Side-chain requirements of a minibinder against a Bacillaceae DUF4258 protein

The binding site on this DUF4258 domain-containing protein from Bacillaceae poses a problem of mixed chemistry. Aliphatic side chains on its strands lie close to numerous acidic groups, so a binder must cover nonpolar surface without leaving carboxylates deprived of both water and partners. All structures and outcomes described here are computational predictions, untested by experiment.

Target sequence: MFDKKQLKDFMKERFSLTVDTRMIGEETVLLYHEELDESLISKDMLQQLPNPVLFQTYIYNKQSEWIIGVALESETNNPLFLICLKDGERVYSRNLK

Starting binder sequence: NLTFPPKAGRRSPAFVYILYERYRKAFAADPGNEQARRFVEKFKDAYEAYDEYRKKVREAHAQ

Modelled complex:
Amino acid sequence: MFDKKQLKDFMKERFSLTVDTRMIGEETVLLYHEELDESLISKDMLQQLPNPVLFQTYIYNKQSEWIIGVALESETNNPLFLICLKDGERVYSRNLK
Amino acid sequence: NLTFPPKAGRRSPAFVYILYERYRKAFAADPGNEQARRFVEKFKDAYEAYDEYRKKVREAHAQ
């Protein structure tokens, strides 16, 4: 399970950004492959994900607009893939399987 | 074949769609939230184009 505490630790480790977990927005969304574009997930990686993809998204808007999307396996909620967007641009991605 | 909607600036349409829903809810909860109002106003057209595309995709998968 990838939660707000793990997100906080990740943001500090990866981006040297201290995040207040009380200010993190959270949205769960289901997206078909056709609803995703290359700026989010490469076609190569998308082929390794279920269709549709269950995303747990985290939104943190302070100085920059941060969106962190975690693709989840729908039956287990195991994290499959992580995407980080800063001001609309993907700055990091990682296979979590 | 459906045509994927154009980007709103540099942002992925999917994530504009997610943010729009969040800002729409924030504005509904607090009509004085100017940040939410400005976002909804600025991205309304992009949201509607993407929403129409999403509906067509989902209808196709329901076949």

The binder has 63 residues and meets the target through an N-terminal loop and two helices. Every replacement is made in the binder, and each variant is compared with the baseline, meaning the best design up to that point.

1. Arg54→Lys, in the second helix, is predicted to leave binding about the same. Both residues lie against the target's Glu35 and form a salt bridge with it, but only arginine donates a hydrogen bond to the backbone of target Leu30. That bond appears dispensable while the charge pair persists. The starting design remains the baseline.

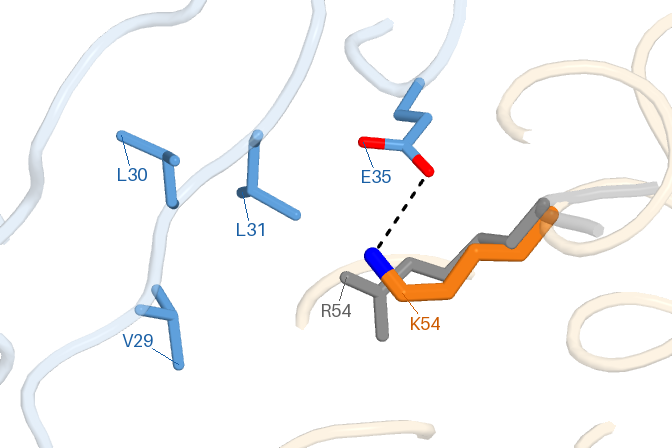
Arg54→Lys, with the old side chain in gray, the new one in orange, and target residues including Leu30 and Glu35 in blue. Only one of the repeated predictions is pictured each time, with dashes for its possible hydrogen bonds; the description keeps to bonds found in a majority of the models.

2. Ser12→Leu, in the loop, is expected to hurt. Serine hydrogen-bonds to the target's Asp37 and rests against its Leu40. Leucine is bulkier and lacks a hydroxyl, so it may fit poorly here, although the variant cannot be placed reliably enough to tell. Serine is retained.

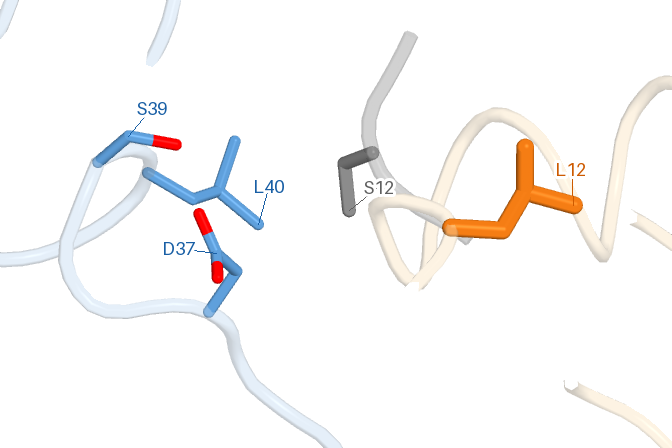
Ser12→Leu beside target Asp37, Ser39 and Leu40.

3. Together, Ala14→Lys and Leu19→Glu in the first helix are predicted to weaken binding greatly. Ala14 only grazes target Glu35 and Leu40, whereas Leu19 lies against target Ile59, Glu65 and Ile67. A carboxylate among those isoleucines and beside another acid is a plausible cause, but the variant's placement is uncertain and the two effects cannot be separated. Neither replacement is kept.

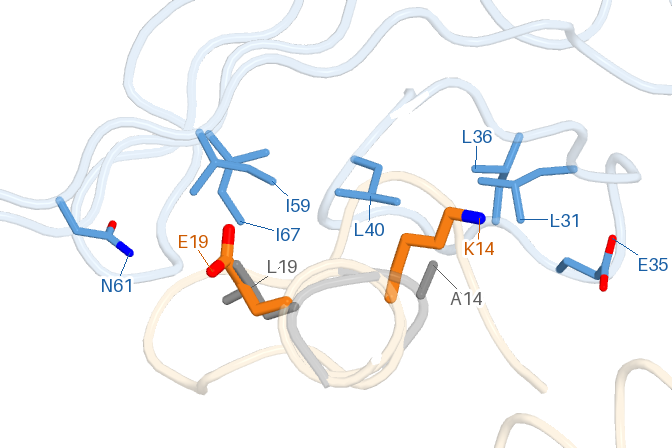
Ala14→Lys and Leu19→Glu, superimposed on the baseline's pose, with target Glu35, Leu40, Ile59 and Ile67.

4. Tyr53→Phe, in the second helix, is expected to make little difference. The hydrogen bond to the backbone of target Glu34 disappears, but the ring still covers that residue and also meets target Glu35. This suggests that the ring matters more than its hydroxyl. The baseline keeps tyrosine.

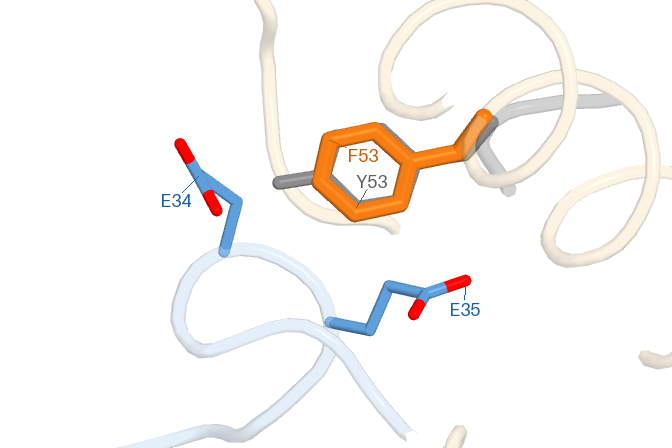
Tyr53→Phe beside target Glu34 and Glu35.

5. Phe15→Ile, in the first helix, is predicted to strengthen binding greatly. Isoleucine preserves the contacts with target Ile67 and Leu85 and adds target Leu40, while binder Arg22 settles against target Glu27. A compact, branched side chain probably matches this aliphatic cluster better than a flat ring does. This variant becomes the baseline.

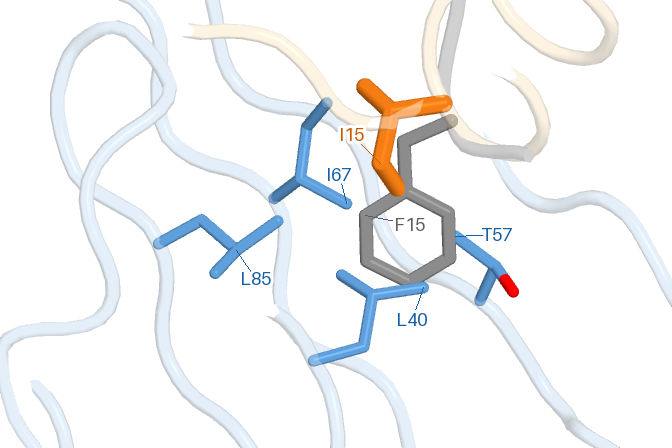
Phe15→Ile among target Leu40, Thr57, Ile67 and Leu85.

6. Ser12→Lys is expected to hurt severely. Lysine forms a salt bridge with target Asp37 in place of serine's hydrogen bond, but gives up the contact with target Leu40. Binder Ile15 also loses Leu40, and binder Phe4 leaves target Glu35 and Asp37. The long side chain seems to disturb the loop at a cost that the charge pair cannot repay, and it is not adopted.

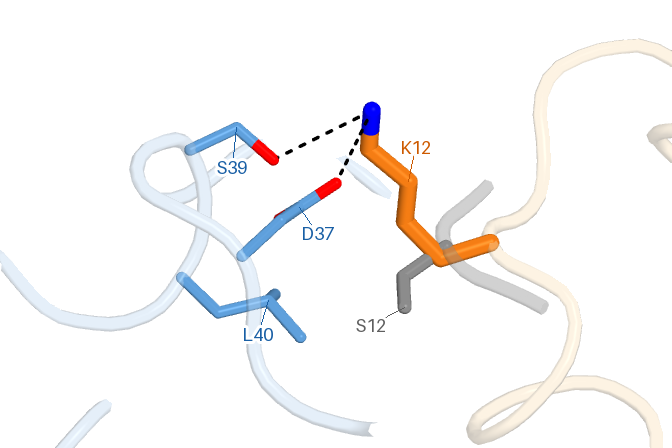
Ser12→Lys with target Asp37, Ser39 and Leu40.

7. With Ser12→Val, binding is predicted to weaken greatly. No dependable model of the complex emerges, so the new contacts are unknown. Valine cannot reproduce the side-chain hydrogen bond to target Asp37, and its branching close to the backbone may crowd the loop. The baseline stands.

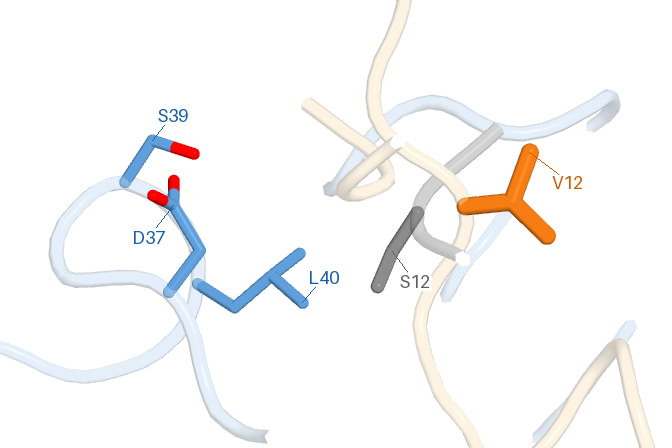
Ser12→Val near target Asp37, Ser39 and Leu40.

8. Arg22→His, in the first helix, is expected to help. Histidine stays against target Glu27 and Ile59, giving up the contact with target Gly25 and the salt bridge to Glu27. Binder Lys25 takes over that pairing and binder Ile18 reaches target Thr57, although binder Arg58 loses its polar links to target Leu30 and Glu35. The shorter residue may let the helix sit better on the strands. His22 is carried forward.

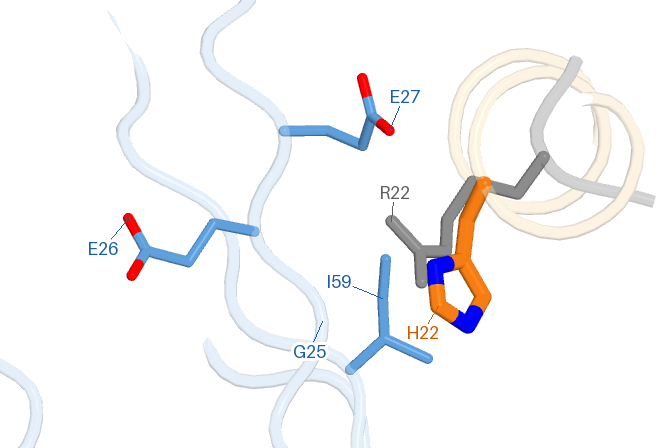
Arg22→His beside target Gly25, Glu26, Glu27 and Ile59.

9. Tyr53→Leu is predicted to weaken binding. Tyrosine covers target Glu34 and Glu35 and hydrogen-bonds to the backbone of the former, whereas leucine makes no consistent contact. Binder Phe4 also loses target Asp37. Since phenylalanine is tolerated, the likely deficit is the reach and broad face of an aromatic ring. Tyrosine stays.

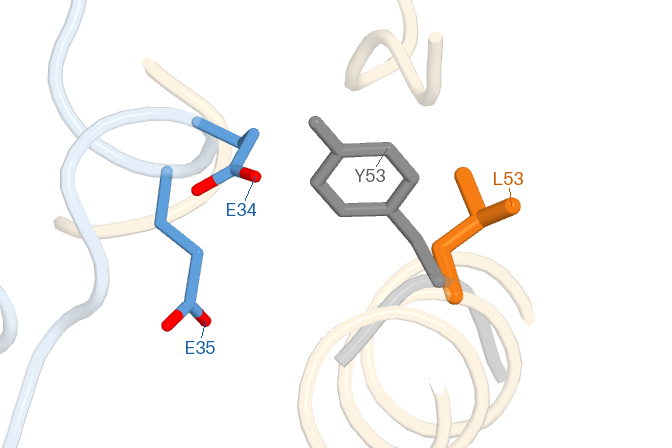
Tyr53→Leu with target Glu34 and Glu35.

10. Combining Ala14→Pro in the first helix with Gln35→Glu in the second leaves predicted binding essentially unchanged. Proline touches target Leu31 just as alanine does. The binder's new glutamate hydrogen-bonds to target Asn61, which glutamine scarcely reaches, while binder Tyr53 loses its packing against target Glu34. These changes may be minor or may cancel, and neither replacement is retained.

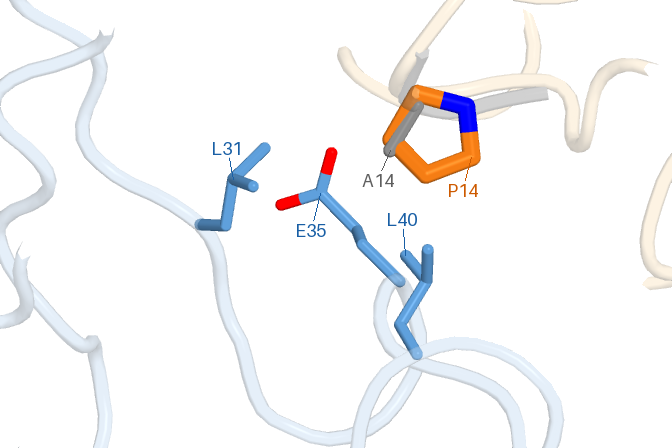
Ala14→Pro near target Leu31, Glu35 and Leu40.

11. The pair Ser12→Phe and His22→Ile is expected to hurt. Serine touches only target Leu40 in this baseline, and phenylalanine adds target Leu31 and Phe55. Ile22 lies along target Gly25, Glu26 and Glu27 but lacks histidine's contact with target Ile59. Meanwhile, binder Ile15 loses target Leu40 and Leu85, and binder Phe4 loses target Asp37. New packing may therefore displace more useful packing, though neither replacement can be blamed alone. Both are set aside.

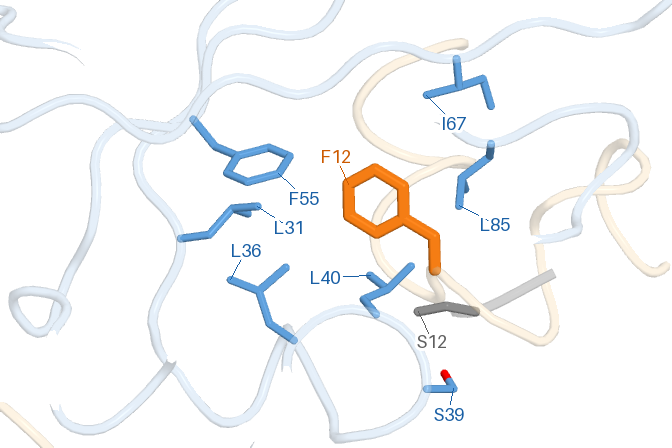
Ser12→Phe among target residues including Leu31, Leu40 and Phe55.

12. Arg10→His in the loop and His61→Val in the second helix are together expected to have little effect. Position 10 gives up a salt bridge to target Glu89 and its contacts with target Asp87, and now merely brushes target Gly88. Val61 keeps target Tyr32 but loses target Glu34. The lost interactions may be worth little, or may be offset by new hydrogen bonds from binder Gln35 and Arg58 to the target backbone. The baseline is unchanged.

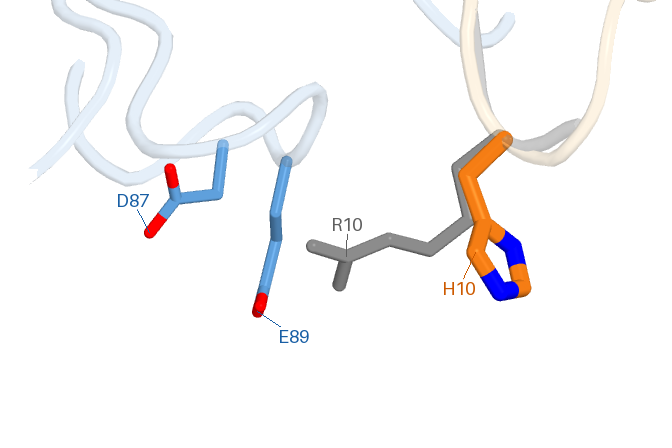
Arg10→His beside target Asp87 and Glu89.

13. Leu19→Ala is predicted to weaken binding. Leucine rests on target Ile59 and Ile67, which a methyl group can hardly reach. Binder Gln35 gains hydrogen bonds and packing with target Asn61, but these apparently do not compensate for uncovering the nonpolar surface. Leucine is kept.

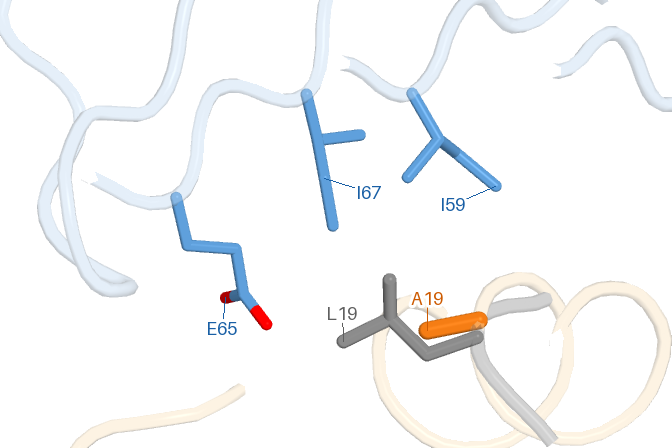
Leu19→Ala with target Ile59, Glu65 and Ile67.

14. Making Phe4→Ala in the loop alongside Leu19→Ile is expected to hurt. Alanine maintains neither of the ring's contacts with target Glu35 and Asp37, and isoleucine holds target Ile67 but not Ile59. Binder Tyr53 and Val57 also lose packing on the target's helical glutamates. Either replacement could account for the decline, and neither goes forward.

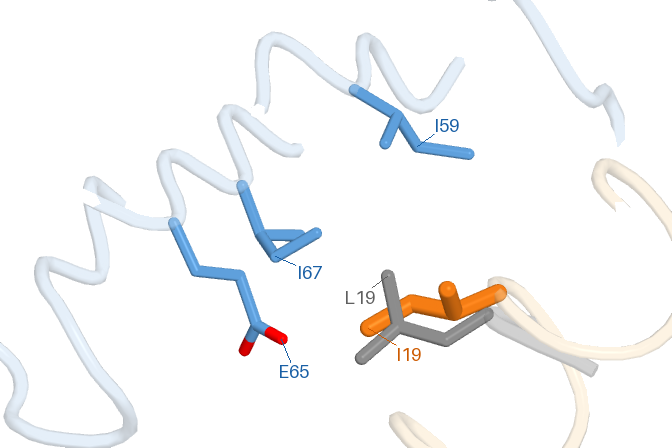
Leu19→Ile, one of the paired replacements, near target Ile59, Glu65 and Ile67.

15. Tyr50→Glu and Tyr53→Ala, both in the second helix, are jointly predicted to weaken binding. Tyr50 packs against target Glu35 and hydrogen-bonds to it, whereas glutamate brings a like charge close. Ala53 has no lasting contact with the target, and binder Phe4 loses target Glu35 and Asp37. Repulsion and lost aromatic packing probably contribute, in unknown proportions. Both tyrosines remain.

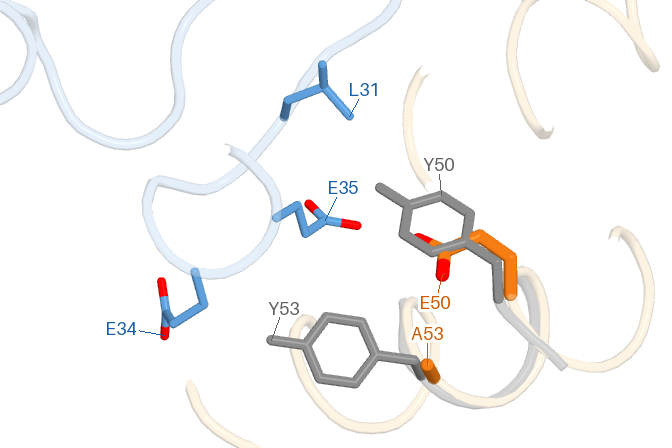
Tyr50→Glu and Tyr53→Ala with target Leu31, Glu34 and Glu35.

16. On its own, Leu19→Ile is expected to hurt. The isomer keeps target Ile67 but exchanges target Ile59 for Glu65, and binder Ala14 slips from target Leu31. New contacts from binder His22 and Gln35 do not rescue it. Hydrophobicity alone thus seems insufficient, with leucine's shape better able to span both target isoleucines. The baseline holds.

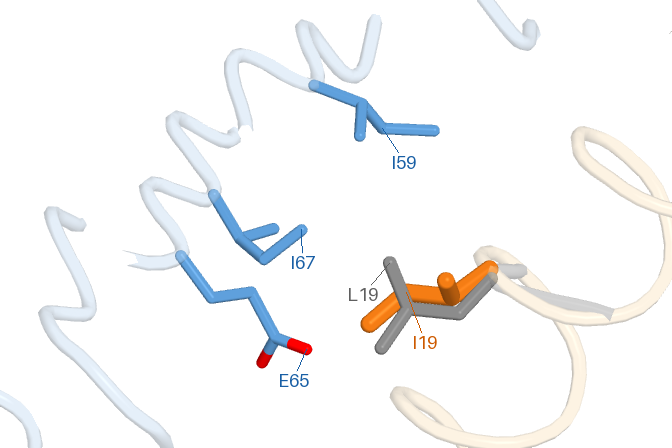
Leu19→Ile beside target Ile59, Glu65 and Ile67.

17. For Tyr50→Phe, no appreciable change in binding is predicted. The ring remains against target Glu35 without the hydrogen bond, and binder Val57 gains contact with the same glutamate. As at binder position 53, the hydroxyl appears to add little. The replacement is not carried forward.

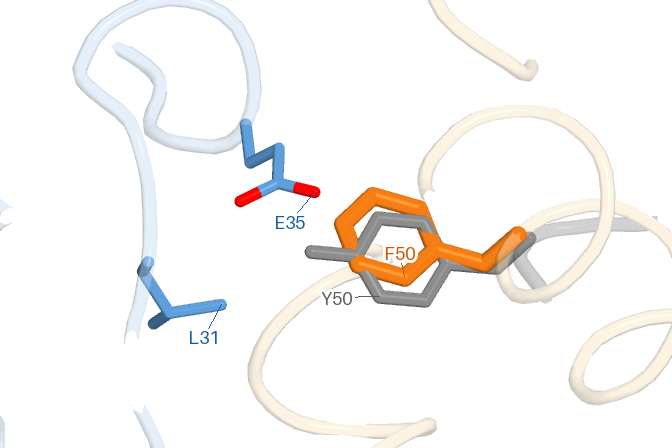
Tyr50→Phe near target Leu31 and Glu35.

18. Arg10→Gly in the loop and Glu21→Lys in the first helix are together predicted to strengthen binding. Glycine abandons arginine's interactions with target Asp87 and Glu89, while lysine lies against target Glu27, which the glutamate hardly meets. Binder His22 gains a backbone hydrogen bond with Glu27, binder Phe4 adds target Leu36, and the hydrogen bond from binder Tyr50 moves to the backbone of target Glu35. Relief of repulsion near Glu27 and a more flexible loop are both plausible causes, but neither is isolated. Both replacements are adopted.

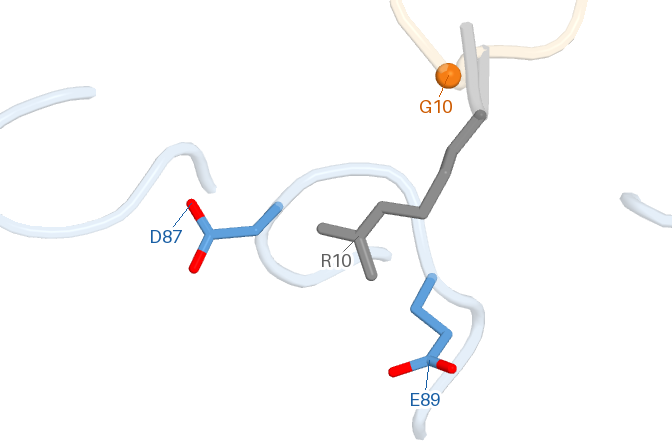
Arg10→Gly beside target Asp87 and Glu89.

The best design overall is variant 18, which carries Arg10→Gly, Phe15→Ile, Glu21→Lys and Arg22→His. Its interface is modelled with confidence, and it is predicted to bind far better than the starting design.

Final binder sequence: NLTFPPKAGGRSPAIVYILYKHYRKAFAADPGNEQARRFVEKFKDAYEAYDEYRKKVREAHAQ

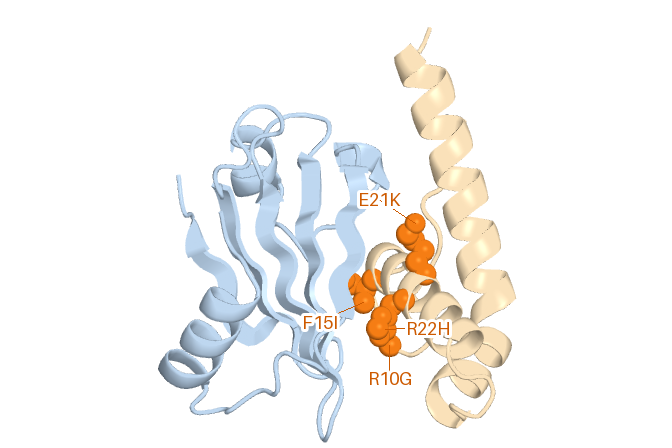
The whole final complex, with the target in pale blue, the binder in pale orange, and side chains that differ from the start as orange spheres.

Against this target, the predictions favor closely fitted aliphatic side chains on the binder's first helix: isoleucine at position 15 for target Leu40, Ile67 and Leu85, and leucine at position 19 for target Ile59 and Ile67. Around target Glu27, they favor histidine over arginine at binder position 22, flanked by Lys21 and Lys25, although the benefit of Lys21 is seen only together with Gly10. In the binder's loop, a small serine at position 12 is preferred, and Phe4 contacts the target in the best design, though its contribution is never tested alone.

On the second helix, the predictions favor aromatic rings at positions 50 and 53 over the target's Glu34 and Glu35, with either hydroxyl individually dispensable, and they accept arginine or lysine at position 54. They disfavor larger side chains at position 12, a shorter or differently branched residue at 19, and loss of the ring at 53. Acidic residues at 19 and 50 also look best avoided, though that evidence comes only from paired replacements. An added salt bridge or hydrogen bond is not expected to help when it comes at the expense of the central packing.